Fitting an antibody to an N-acetyltransferase domain-containing protein

The surface this antibody covers is made of two helices and the neighboring loops of the target, an N-acetyltransferase domain-containing protein. The binder is an Fv with a heavy chain (HC) and a light chain (LC), each numbered sequentially. All structures and outcomes here are model predictions, untested by experiment.

Target: MVHLFEGDNMNIEYKETHDFTREQLEELFLSVEWSSGHYPDKLVIAMKNFKTVISAWDGDKLIGMICAMDDGIMNAYVHYLLVNPKYHGLKIGRTLVSMIKEHYKDYLRIAVIAYDKELHFYENCGFEKSKDASPMFITSLWT

Starting design: VH: EVQLVQSGAEVKKPGSSVKVSCKASGYTFTSYDMHWVRQAPGQGLEWIGYIAASGSYTKYAQKFQGRVTLTSDKSTSTAYMELSSLRSEDTAVYYCARDDIDYAGADVWGQGTTVTVSS VL: DIQMTQSPSSLSASVGDRVTITCRASEHIYDFLSWYQQKPGKVPKLLIYNADSLEEGVPSRFSGSGSGTDFTLTISSLQPEDVATYYCQHLWGATATFGQGTRLEIK

Backbone model:
Amino acid sequence: MVHLFEGDNMNIEYKETHDFTREQLEELFLSVEWSSGHYPDKLVIAMKNFKTVISAWDGDKLIGMICAMDDGIMNAYVHYLLVNPKYHGLKIGRTLVSMIKEHYKDYLRIAVIAYDKELHFYENCGFEKSKDASPMFITSLWT
Amino acid sequence: EVQLVQSGAEVKKPGSSVKVSCKASGYTFTSYDMHWVRQAPGQGLEWIGYIAASGSYTKYAQKFQGRVTLTSDKSTSTAYMELSSLRSEDTAVYYCARDDIDYAGADVWGQGTTVTVSS
Amino acid sequence: DIQMTQSPSSLSASVGDRVTITCRASEHIYDFLSWYQQKPGKVPKLLIYNADSLEEGVPSRFSGSGSGTDFTLTISSLQPEDVATYYCQHLWGATATFGQGTRLEIK
Repeated sequence: MVHLFEGDNMNIEYKETHDFTREQLEELFLSVEWSSGHYPDKLVIAMKNFKTVISAWDGDKLIGMICAMDDGIMNAYVHYLLVNPKYHGLKIGRTLVSMIKEHYKDYLRIAVIAYDKELHFYENCGFEKSKDASPMFITSLWT
Repeated sequence: EVQLVQSGAEVKKPGSSVKVSCKASGYTFTSYDMHWVRQAPGQGLEWIGYIAASGSYTKYAQKFQGRVTLTSDKSTSTAYMELSSLRSEDTAVYYCARDDIDYAGADVWGQGTTVTVSS
Repeated sequence: DIQMTQSPSSLSASVGDRVTITCRASEHIYDFLSWYQQKPGKVPKLLIYNADSLEEGVPSRFSGSGSGTDFTLTISSLQPEDVATYYCQHLWGATATFGQGTRLEIK
């Protein structure tokens, strides 16, 4: 990673695709320690069903992605935004958010549920923290 | 208070090199990329390049590739720009400016360093 | 390198006028665009980041819009202190080039 500009060109490529191998998804999700990474066969199906999937690549390696559901006209919900920690400092997450914001520029709402440690990041991307609303879950997957 | 303080004015001969320093204070140095920008007399702003917050990589405008080197020293919170093979066209005010690694905008600028290249 | 083209190159307007400055990128830059104000003898000052976000301490009469290749800086009601040169800058990918600038004067 560190040597990417010390004599080599860095080339991170972004794709709009729903097609991923179970191994690509497993590696990415577990790199951020998300429990969904223990269900890579389900993730393959989920990626085909998300309305918008934008991914970041270092060659053939999946290193980041953003996934959204939507109603076609008014509301979009970003459920996954993750970047392999070895690739931090390269504005990949910020870039994925910019791509989603452009995709949904005519929608009335783009929503995300953010961990508290990520609030600054999302606020800098133009999201505003809810004042009186809380996310509510029925889940066994807290990560 | 967040500050970027640059080294003093320089007068140089064509063919020589100049190294400008930019000392940061009042913030976490490793949370911001450092950009270098110049402005020739009566002209607009011209981007030279940046060095990543980590110090691990740099990128330069094509025009300056091969003549400019950007470095940083995290222990002193100081960024450096060295420009070689100076020409009279390099006469300008040189600025450092920080950019948050998550933003698209340089919010704090150094005071500028005048570099004059004349024979 | 991505080229940024501003229009107009210069502009005169009256106090209270709505002023619009445009910036066009030679490639798609999403919302990786900032706007700066520079008064004579001063360092540039960030006005707008991420295309449409107002920097802290900047008067609300300034706003930015656009994404992709076409961007606009708007001053809703021009004030005497807004006399300056305005620059856009992209920060997309590996480079960060500036537009050529727009000089704004009061009639």

At the start, the LC lies along the target helix running from R94 to E102. The HC reaches target L90 and K91 in the preceding loop, and F121 and N124 in the second helix. Each mutant is made from, and compared with, the best design so far.

What happens with HC D99E and LC G93Q? HC D99 forms a salt bridge with target K91, while LC G93 has no lasting contact. Predicted affinity rises, and both substitutions are carried forward. The longer glutamate keeps the bridge and the glutamine grazes target I12, although LC F32 loses touch with target S98. Extra reach may help at either position, but the two effects cannot be separated.

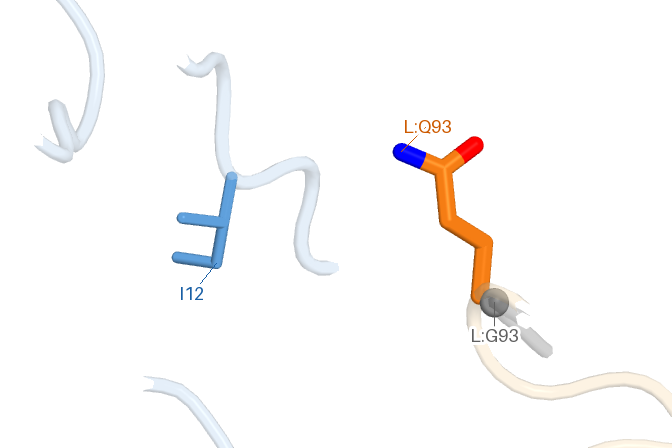
LC G93Q near target I12, with the old side chain in gray, the new one in orange and target residues in blue. Only one of the repeated predictions is pictured each time, with dashes for its possible hydrogen bonds; a bond that most other predictions lack is treated as absent in the text.

How does the design respond to LC Y30F and LC F32P? Y30 rests against target S98, M99 and E102, and F32 against target R94 and T95. By the model, this mutant is far less likely to bind, and it is dropped. No reliable pose emerges. Proline may distort the loop, or the tyrosine hydroxyl may be missed.

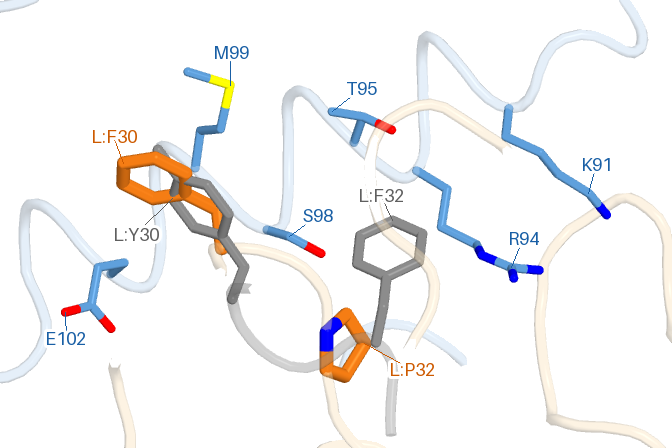
LC Y30F and F32P beside target R94, T95, S98, M99 and E102.

What does HC D102R do, where the aspartate lies against target F121? It is predicted to be very damaging and is set aside. The model cannot place this antibody with confidence. A long, positive side chain plausibly suits this spot poorly, given that target R94 is nearby.

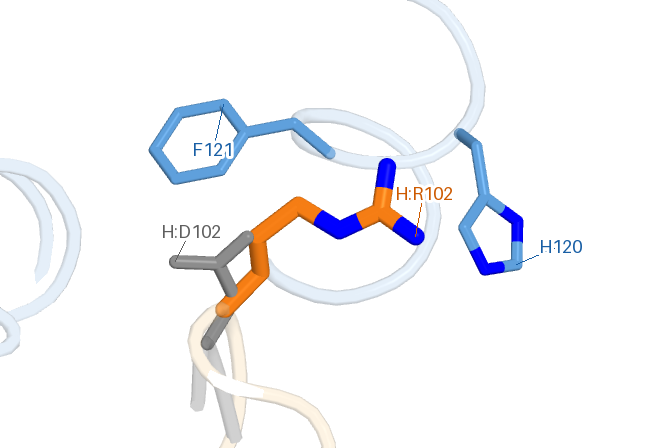
HC D102R with target H120 and F121.

What follows from LC F32T with LC W92Q? F32 contacts target R94 and T95, and W92 also covers T95. The modelled interface deteriorates sharply, so neither is kept. The pose becomes uncertain. Replacing both aromatic groups with smaller polar ones probably strips nonpolar cover from the helix, though either change could dominate.

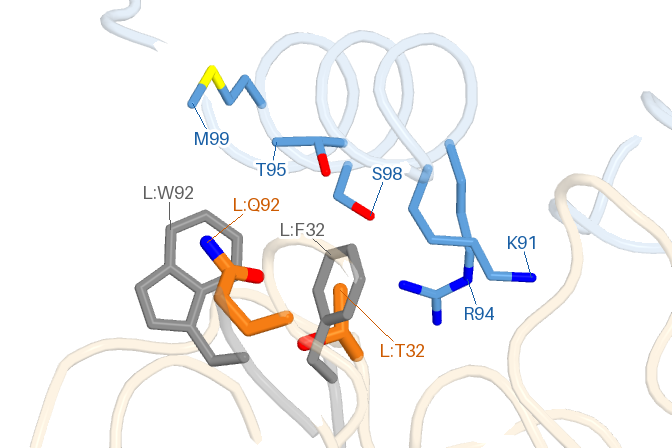
LC F32T and W92Q near target R94, T95, S98 and M99.

How do LC Y30L and LC Y49N fare? Y30 spans target S98, M99 and E102, whereas Y49, in the framework, only brushes target N124. Predicted affinity falls and the pair is discarded. N49 still brushes N124, but L30 retains only S98. The reduced coverage at position 30 is the likelier cause.

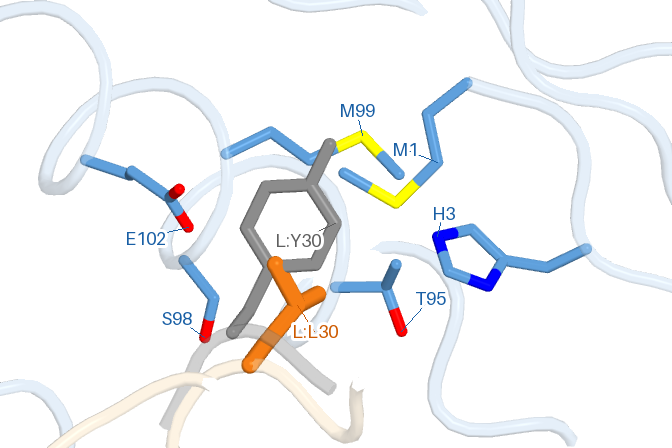
LC Y30L beside target T95, S98, M99 and E102.

What comes of HC D33G with LC Y30H? D33 sits at the edge of contact with target K91, and Y30 lies along the helix at target S98, M99 and E102. The combination is predicted to be very harmful and goes no further. With no dependable pose to inspect, both the smaller ring and the loss of a negative charge near K91 remain suspects.

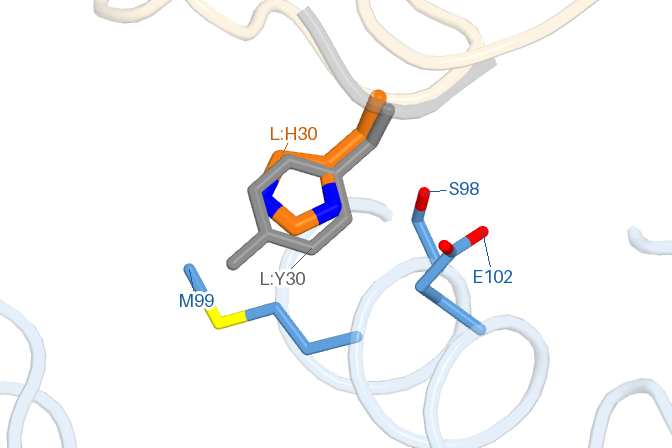
LC Y30H with target S98, M99 and E102.

What if HC D102, next to target F121, becomes tyrosine in D102Y? The mutant is less likely to bind, by the model, and aspartate stays. Y102 still meets F121 and makes a backbone hydrogen bond to target R94, so the contacts do not explain the decline. The small size or negative charge of aspartate may matter.

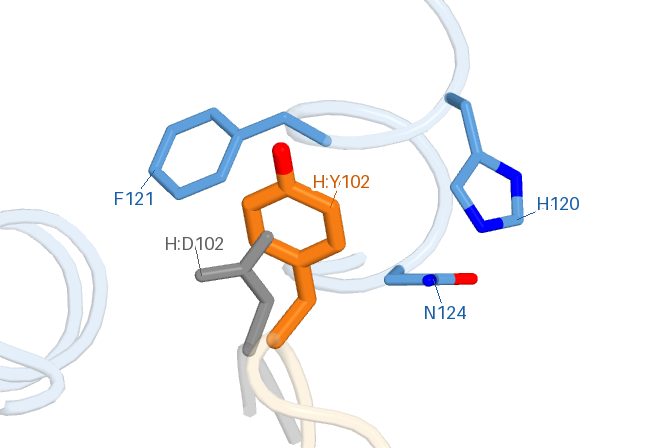
HC D102Y among target H120, F121 and N124.

What is the effect of HC D102W with LC N50G? D102 touches target F121, and N50 hydrogen bonds to target R94 and the backbone of target N124. Predicted affinity falls steeply, and the mutant is rejected. No convincing pose is found. Glycine cannot supply those side-chain bonds, and tryptophan may be unsuitable at 102, as the other large replacements appear to be.

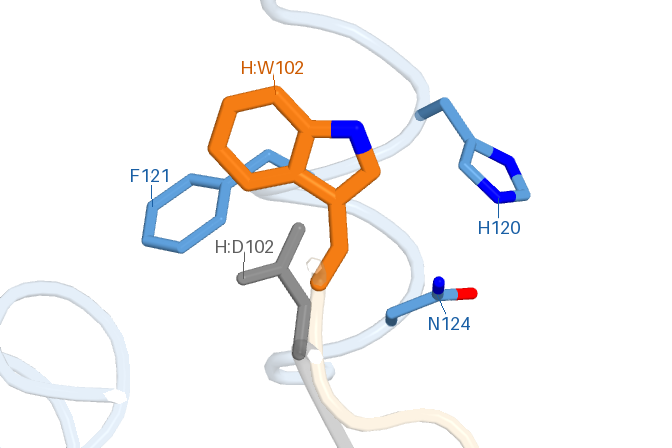
HC D102W among target H120, F121 and N124.

How does the interface take HC Y57I and LC F32M? Y57 leans on target G7 and L90, and F32 on target R94 and T95. The modelled interface improves greatly, making this the best design so far. The pose shifts: I57 keeps L90, and M32 reaches S98 as well as R94 and T95. HC D33 gains a salt bridge to target K91, HC Y50 a hydrogen bond to the backbone of target G89, and HC K59 a contact with L90. Trading rigid rings for slimmer nonpolar side chains may let the antibody settle more snugly, but neither substitution can be credited alone.

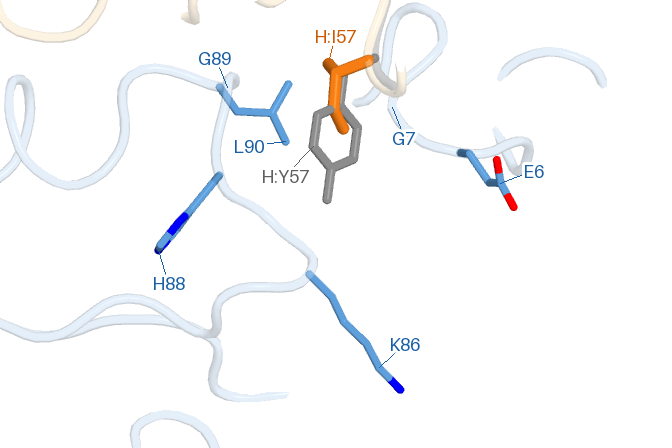
HC Y57I near target G7, G89 and L90, with the old binder laid onto the new pose.

What about HC I101V together with LC A94R? I101 makes only glancing contact with target K91, while A94 nestles against target L90 and K91. The pair is predicted to be highly damaging and is not retained. V101 behaves much as before, but LC R94 contacts only L90, and HC K59 loses its hold on that leucine. A bulky positive group beside target K91 is the probable problem, although the valine may contribute.

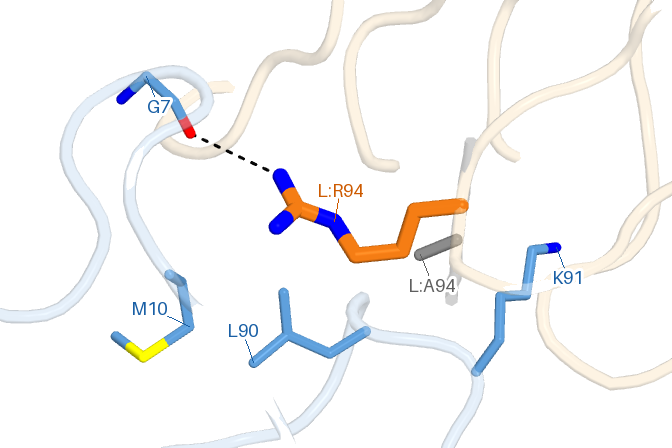
LC A94R with target G7, M10, L90 and K91.

What changes with HC Y50R, where tyrosine hydrogen bonds to the backbone of target G89? The substitution is predicted to be tolerated but brings no clear gain, so tyrosine remains. Arginine makes the same bond. The backbones of HC D100 and I101 gain hydrogen bonds to target K91, while HC K59 leaves target L90 and HC D102 loses a backbone bond to target N124. These gains and losses may roughly cancel.

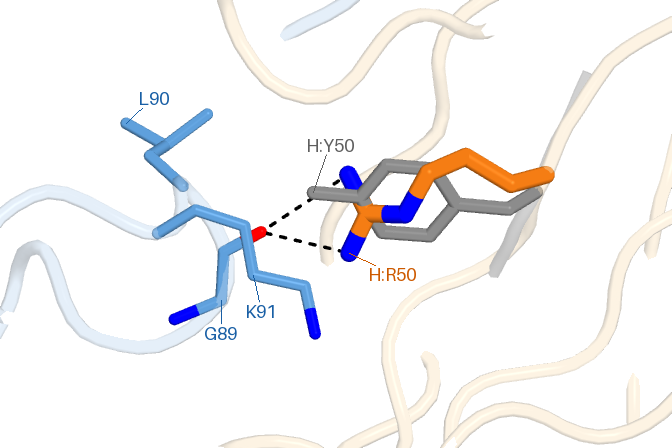
HC Y50R beside target G89, L90 and K91.

Where do HC I57T and LC Y30N lead? I57 sits against target L90, and Y30 covers target S98, M99 and E102. The modelled interface deteriorates, and the best design so far stands. T57 still touches L90. N30 hydrogen bonds to the side chain and backbone of S98, but gives up M99, and LC D31 loses its own bond to S98. The new polar contacts apparently fail to repay the nonpolar surface removed at one or both sites.

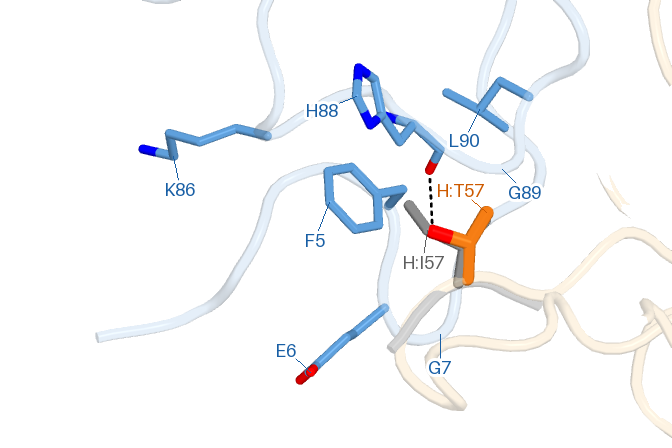
HC I57T near target G7, G89 and L90.

What does HC Y103P do, where tyrosine rests on target N124? It is predicted to be advantageous and joins the best design so far. Proline now lies against target K91 and R94, and HC A104 takes over the contact with N124. The compact ring may fit against the nonpolar stems of these two side chains while stiffening the antibody loop.

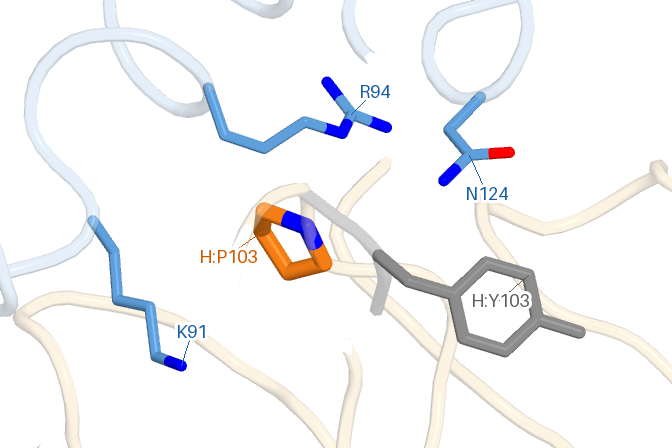
HC Y103P with target K91, R94 and N124.

How do HC A104P and LC Y30Q play out? A104 touches target N124, and Y30 meets target S98, M99 and E102. By the model, binding becomes much less likely, so both are left out. The new residues keep those partners, and HC D100 gains contacts with target H120 and N124, but LC H28 loses its hydrogen bond to E102. The contacts hardly account for so large a drop. Adjacent prolines may strain the loop, or glutamine may stand in poorly for the ring.

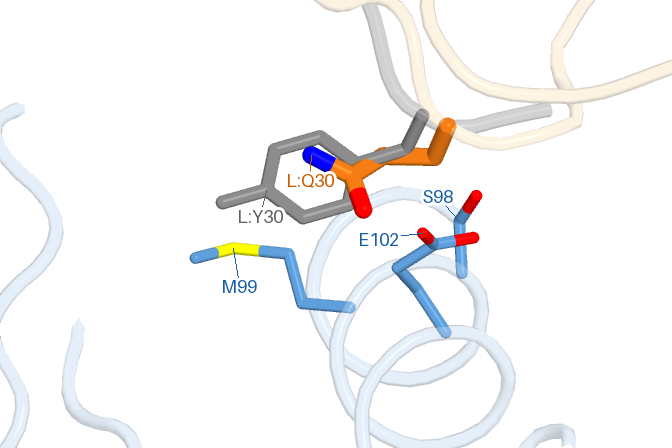
LC Y30Q beside target S98, M99 and E102.

The best design overall is the HC Y103P mutant, which also carries HC Y57I and D99E and LC F32M and G93Q. Its predicted affinity is far above that of the start, and its interface is modelled with confidence.

Final design: VH: EVQLVQSGAEVKKPGSSVKVSCKASGYTFTSYDMHWVRQAPGQGLEWIGYIAASGSITKYAQKFQGRVTLTSDKSTSTAYMELSSLRSEDTAVYYCAREDIDPAGADVWGQGTTVTVSS VL: DIQMTQSPSSLSASVGDRVTITCRASEHIYDMLSWYQQKPGKVPKLLIYNADSLEEGVPSRFSGSGSGTDFTLTISSLQPEDVATYYCQHLWQATATFGQGTRLEIK

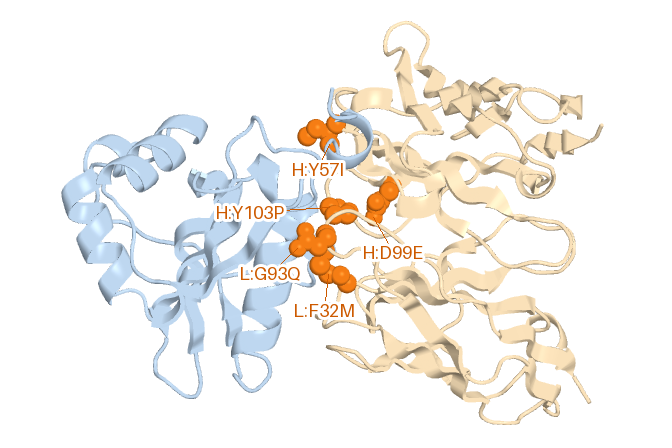
The final complex, with the target in pale blue, the binder in pale orange and side chains that differ from the start as orange spheres.

The predictions favor acidic partners for the target's positive residues: HC D33 and E99 for K91, and LC D31 for R94 and K101, with LC N50 hydrogen bonding to R94 and N124. They favor nonpolar cover of target L90 by HC I57 and a small LC A94, and of the helix from target R94 to E102 by LC Y30, M32 and W92. Every mutant lacking LC Y30 does worse, though each carries a second substitution. HC position 103 suits proline, HC 102 prefers aspartate near target H120 and F121, and HC 50 can bond to the backbone of target G89 with tyrosine or arginine. The changes to avoid, by the model, are large residues at HC 102 and, less certainly, arginine at LC 94, proline at LC 32 or HC 104, and polar replacements for the side chains covering the helix.